User: The target is a DUF600 family protein from Frigoribacterium.

Target sequence: MDVTRQQQLQNEIAATFAESLVDHDWAEATLFLIEVGSISRVWVDALDATGSARQGLSVPDVAPTGSLLRETMADPDKGAWFSLALTLTRDGSFTARFNLDRRVYDDAASPFEPGGAGEVPSDSDYLADLERFPRAEKYRPSWLPVG

Starting binder: MDDETTKGIILSSELFDKIVDALEKLEERDPELAEIFLEIFLEAKEAGAPEEIFEEILEAIEEAIEELEEEEEEED

The predicted pose of the binder on its target:
Amino acid sequence: MDVTRQQQLQNEIAATFAESLVDHDWAEATLFLIEVGSISRVWVDALDATGSARQGLSVPDVAPTGSLLRETMADPDKGAWFSLALTLTRDGSFTARFNLDRRVYDDAASPFEPGGAGEVPSDSDYLADLERFPRAEKYRPSWLPVG
Amino acid sequence: MDDETTKGIILSSELFDKIVDALEKLEERDPELAEIFLEIFLEAKEAGAPEEIFEEILEAIEEAIEELEEEEEEED
Repeated sequence: MDVTRQQQLQNEIAATFAESLVDHDWAEATLFLIEVGSISRVWVDALDATGSARQGLSVPDVAPTGSLLRETMADPDKGAWFSLALTLTRDGSFTARFNLDRRVYDDAASPFEPGGAGEVPSDSDYLADLERFPRAEKYRPSWLPVG
Repeated sequence: MDDETTKGIILSSELFDKIVDALEKLEERDPELAEIFLEIFLEAKEAGAPEEIFEEILEAIEEAIEELEEEEEEED
């Protein structure tokens, strides 16, 4: 039941994120997670009902769960995603979007990297990640390093 | 750009774990039926079904397991 493991891990990330928001005034919230080689980062944003950004949010401890989710979702041909954006609403619904083909932090306007100036994965980080999660040639974007 | 997307609704950890455990038990006895219930479960999550629907799914899986256990005892 590999699909049920993906669903469990996504539910755990979403539930942990929702718990971190319980004392905040929010209407829509997004958790961002990246993992490439040695680079791992989680951060969060939330907006209130007026569209104003909330400050002082706690970052939920979901990096280990996200790493397991990457392992679970990794495909022998497509590889593993580099970035996750998980959006919650207060009714408990969530949408998770996964980036398989864009550099992390390559564009500050990217939906997976808003406002991000975190540590940029090197070509070495991408090569290490590709050794762990190989890709068929047709699923390698042209910017990915060649070993 | 082809972003892969999944949708769901948060379930309590207890209920989620019970459903997964029940699906694993059912799979040991009847993999085809377990797959049918898995599809029902996933469709309900994507649709944002209320928690009562998931409780009904769990009960149906548990009932199917009981029926299969009774059949196995009769065949021995």

All structures and binding outcomes here are computed predictions, with nothing measured experimentally.

The first round changes the binder with E4Y, I10M and E27Y. E4 pairs with target F98 through the backbone, forms a salt bridge with K78 and touches L100. I10 lies against target A14, A15, G92 and F94, and E27 against M1. Might this variant be expected to bind more poorly?

Reply: Yes, poorer binding is expected. It has no reliable modelled position on the target, so its contacts are unknown and no single change can be blamed.

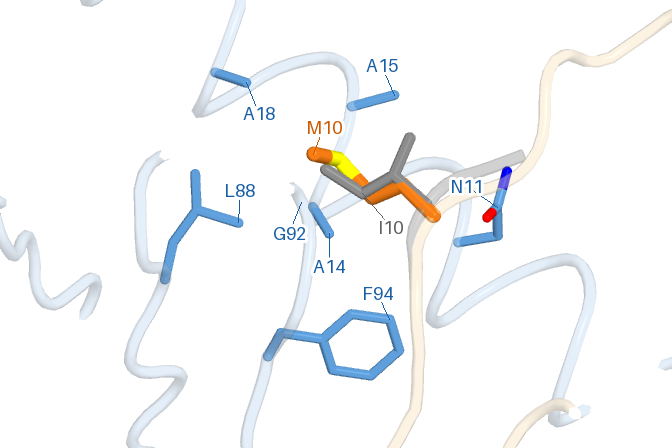
I10M near target A14, A15 and F94, with the old side chain gray, the new one orange and target residues blue. The close-ups each come from a single predicted structure, whose polar contacts are dashed; only those that persist from model to model count as bonds in the text.

User: Next are G8A, V20T and L38F. G8, in the binder's strand, shares a backbone hydrogen bond with target F94, while helix residues V20 and L38 touch target Q8 and M1. Is this a predicted improvement or regression?

Reply: A large regression, with no dependable placement. A side chain at position 8 might crowd the paired strands, but the other changes could also matter.

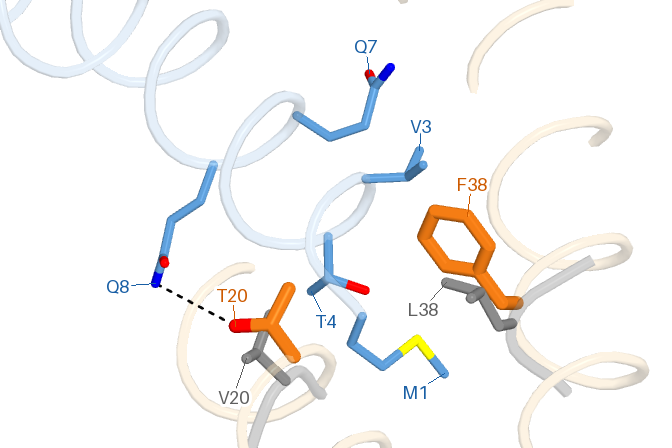
L38F and V20T near target M1, T4 and Q8.

User: E4R replaces the partner of target K78, and K7I a residue that grazes target F94 and T95. Which way, if any, would they move predicted binding?

Reply: Sharply downward, and the complex is again uncertain. Arginine might repel target K78, though its effect cannot be separated from that of K7I.

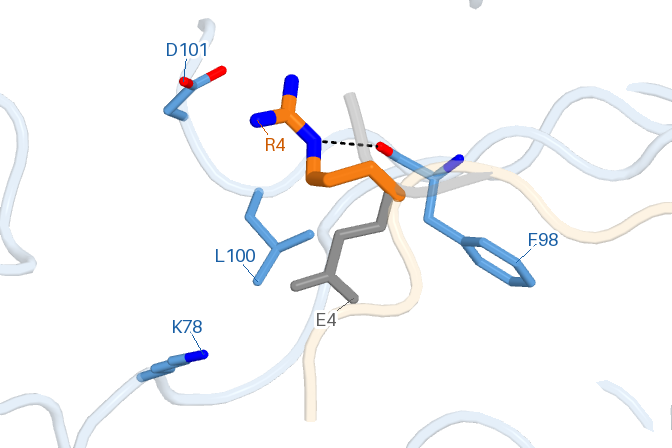
E4R near target K78, F98 and L100.

User: I only have budget for predicted improvements. Does K45N qualify? K45, in the binder's second helix, brushes target Q7 and N11.

Reply: It qualifies; predicted binding goes up, making this the baseline. N45 only grazes target Q7. A shorter, neutral side chain may suit this uncharged patch, but the contacts explain little.

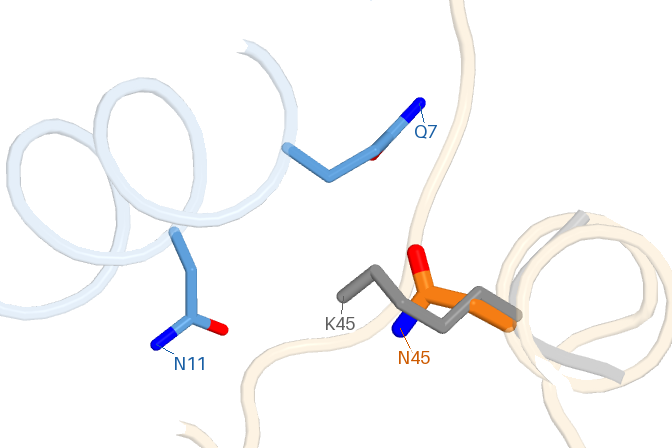
K45N near target Q7 and N11.

User: In the binder's strand, T5 skims target T95, A96 and R97, while T6 hydrogen-bonds to Q10 and the A96 backbone. Are T5V and T6S likely to strengthen binding?

Reply: Yes, that is the prediction, and both carry forward. V5 and S6 keep those contacts, and binder L23 now meets target M1. Valine suits strands and serine preserves the hydroxyl, but either change could account for the gain.

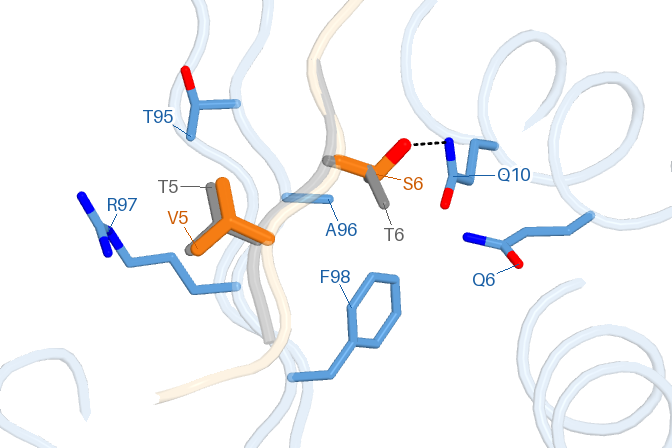
T5V and T6S near target Q10, A96 and R97.

User: Binder I9 rests against target G92. Does I9P strengthen or weaken the modelled complex?

Reply: It weakens it greatly, leaving no trustworthy arrangement. Proline lacks a backbone NH and restricts the chain's shape, so it probably distorts the strand that pairs with the target.

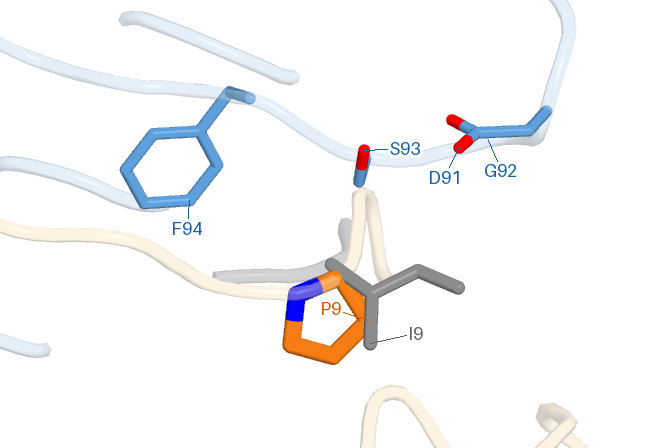
I9P near target G92, S93 and F94.

User: F16, in the binder's first helix, contacts target Q7, Q8 and N11. Might F16M be expected to bind more poorly?

Reply: No; it should bind better, and it becomes the baseline. M16 keeps those partners. Binder V20 gains contact with target T4 and Q8, and binder F41 with target Q7, although binder L23 leaves M1. Flexible methionine may let the helices settle more snugly than the rigid ring does.

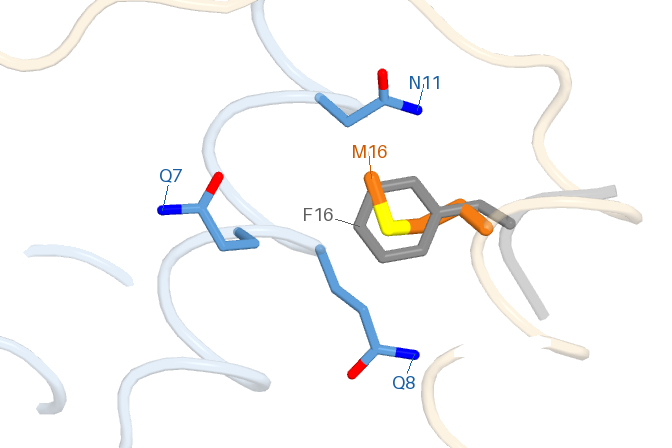
F16M near target Q7, Q8 and N11.

User: Binder I9 now touches target G92 and S93. Is I9W a predicted improvement or regression over the baseline?

Reply: A regression. W9 adds target D91, and binder L38 reaches target T4. However, binder I10 loses target F94, and binder E4 its side-on contact with F98. The bulky ring may unsettle the strand.

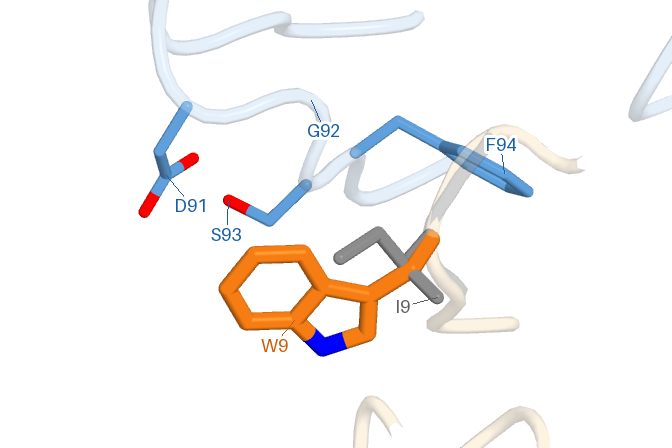
I9W near target D91, G92 and S93.

User: In this baseline, binder E4 lies against target F98 and L100 and bonds to the F98 backbone. Where would E4N move predicted binding?

Reply: It stays about level, so E4 remains. N4 keeps those contacts, suggesting that the negative charge is dispensable. Binder D3 loses its contact with target F98 and salt bridge to R102, but also its potentially repulsive approach to D101.

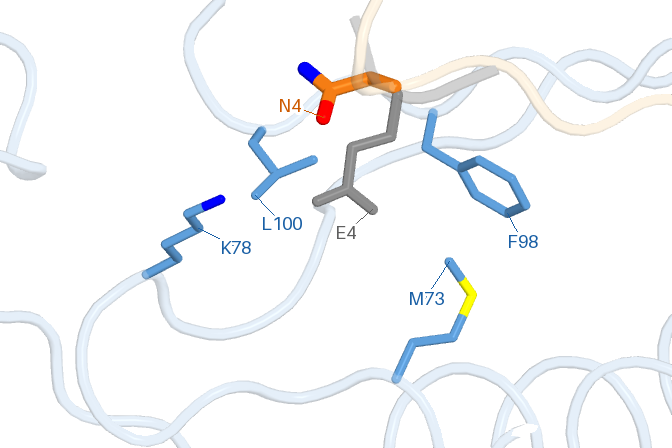
E4N near target K78, F98 and L100.

User: E4W and I9T alter those same positions, beside target F98 and L100 and target G92 and S93, respectively. Do they earn a place in my budget?

Reply: They don't; predicted binding goes down. W4 adds target M73, but T9 makes only glancing contacts, and binder I10 again loses target F94. Looser packing at that end of the strand may be responsible, though neither change is isolated.

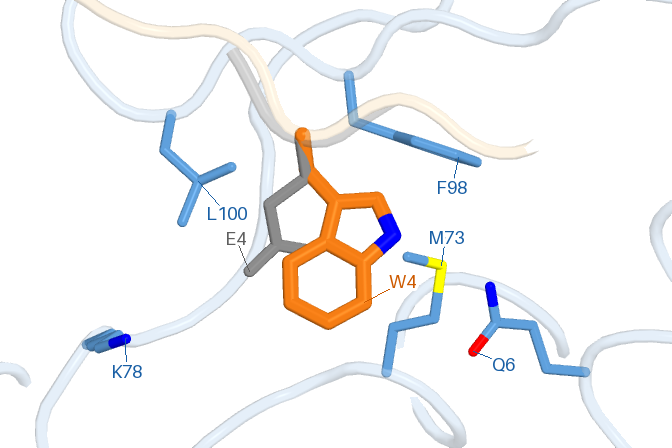
E4W near target M73, F98 and L100.

User: I65, in the binder's third helix, has no lasting contact with the target. Is I65T likely to strengthen binding?

Reply: No, it is probably neutral and is not kept. T65 also stays clear of the target, which may explain why little changes.

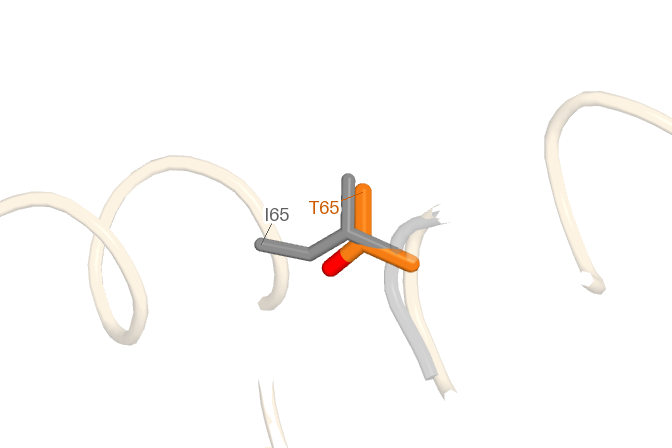
I65T, with no target residue near enough to show.

User: Binder V5 touches target R97, and binder L38 just brushes target T4. Do V5I and L38F strengthen or weaken the modelled complex?

Reply: They do neither, so the baseline stands. I5 keeps target R97, and F38 spreads across target M1, V3, T4 and Q7. Binder E24 gains a salt bridge to target R5, while binder L42 loses Q7. The ring may partly displace existing packing, offsetting the gains.

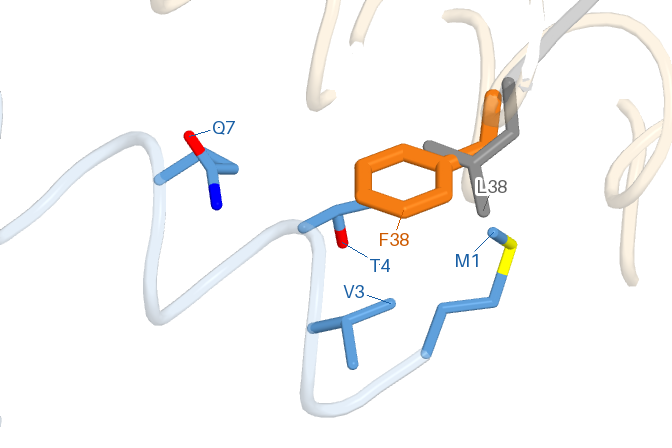
L38F near target M1, V3, T4 and Q7.

User: Next come K7H, G8F and I9M. Binder K7 touches target T95, G8 pairs with the F94 backbone, and I9 meets G92 and S93. Might poorer binding be expected?

Reply: Yes, much poorer binding is expected, with no credible docking. As with G8A, a side chain at position 8 may obstruct strand pairing, but that position is never changed alone.

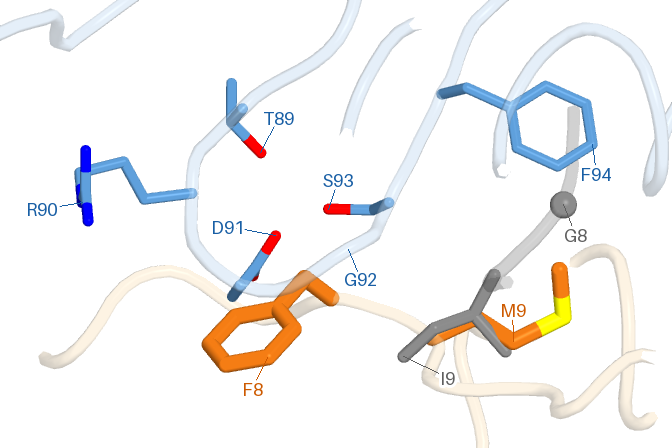
I9M and G8F near target G92, S93 and F94, with the variant overlaid on the earlier design's pose.

User: F41, in the binder's second helix, leans on target Q7. Is F41Y a predicted improvement or regression?

Reply: Neither; it performs on par, and F41 stays. Y41 still meets target Q7, and binder L23 gains target T4. The added hydroxyl forms no hydrogen bond to the target, so it probably contributes little.

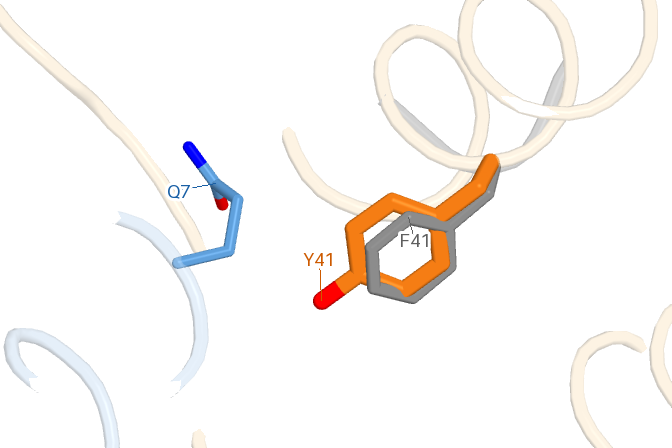
F41Y beside target Q7.

User: Binder L23 grazes target T4, while I36 and A47 have no steady partners on the target. Which way would L23F, I36E and A47K move predicted binding?

Reply: Upward, and all three enter the baseline. F23 covers target M1 and T4, while E36 and K47 stay off the interface. Binder S6 gains a hydrogen bond to target Q7, binder E27 gains one to the M1 backbone, and binder L38 reaches M1. Binder I9 loses target G92, and M16 loses Q7. Better packing around the target's N-terminus is a plausible reason, though the new charged residues could also help.

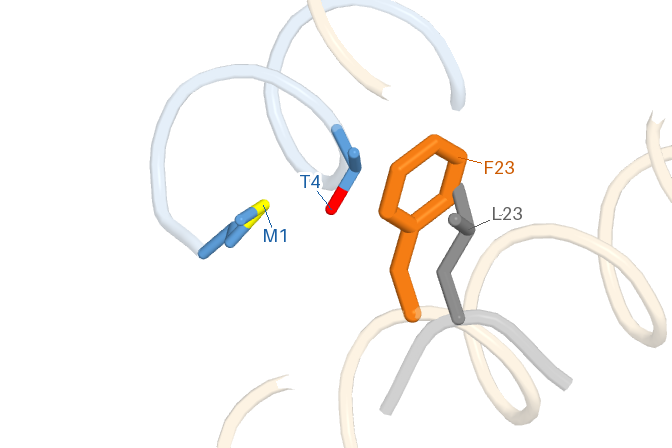
L23F near target M1 and T4.

User: Binder I9 now touches target S93, and binder E27 contacts target M1 and bonds to its backbone. Do I9V and E27D qualify for my budget?

Reply: They don't; predicted binding is flat, so neither is kept. V9 only skims target N11, G92, S93 and F94. The shorter D27 still touches M1 but loses the hydrogen bond, which suggests that bond is not essential.

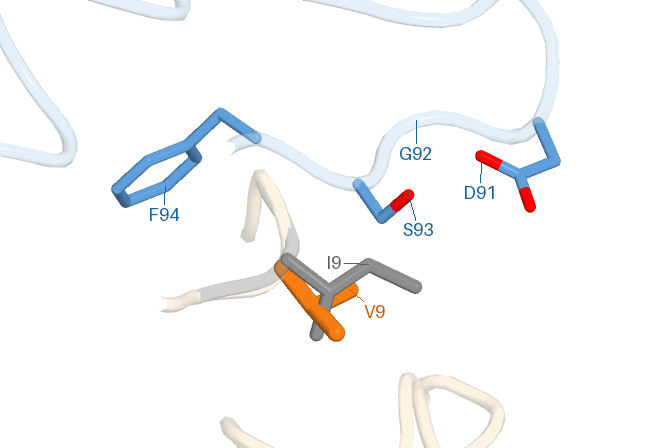
I9V near target G92, S93 and F94.

User: Which design comes out best, and what does this target want?

Reply: The best carries T5V, T6S, F16M, L23F, I36E, K45N and A47K. It is predicted to bind far better than the start, with a confidently modelled interface.

Final binder: MDDEVSKGIILSSELMDKIVDAFEKLEERDPELAEEFLEIFLEANEKGAPEEIFEEILEAIEEAIEELEEEEEEED

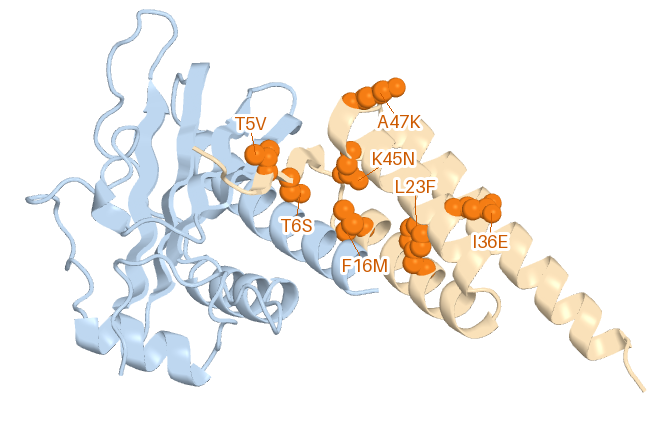
The whole final complex, with the target pale blue, the binder pale orange and side chains that differ from the start as orange spheres.

The predictions favor a binder strand whose positions 4, 6, 8 and 10 pair with the backbone of target F98, A96, F94 and G92. Along it, they favor glutamate or asparagine at 4, valine or isoleucine at 5, a small hydroxyl at 6 for target Q7 and Q10, and isoleucine or valine at 9. The best design also keeps G8, the hydrophobic I10 against target A14, A15 and F94, and salt bridges from binder D3 and E4 to target R102 and K78.

Against the target's N-terminal helix, the predictions favor flexible methionine at binder position 16 and hydrophobic side chains at 20, 23, 38, 41 and 42, covering target M1, V3, T4, Q7 and Q8. Binder D17 adds a hydrogen bond to target Q8, and asparagine is preferred over lysine at binder position 45.

They argue against proline or tryptophan at binder position 9. Replacing binder K7, G8 or I10, or putting arginine or an aromatic ring at 4, also looks risky, although those changes appear only in combinations.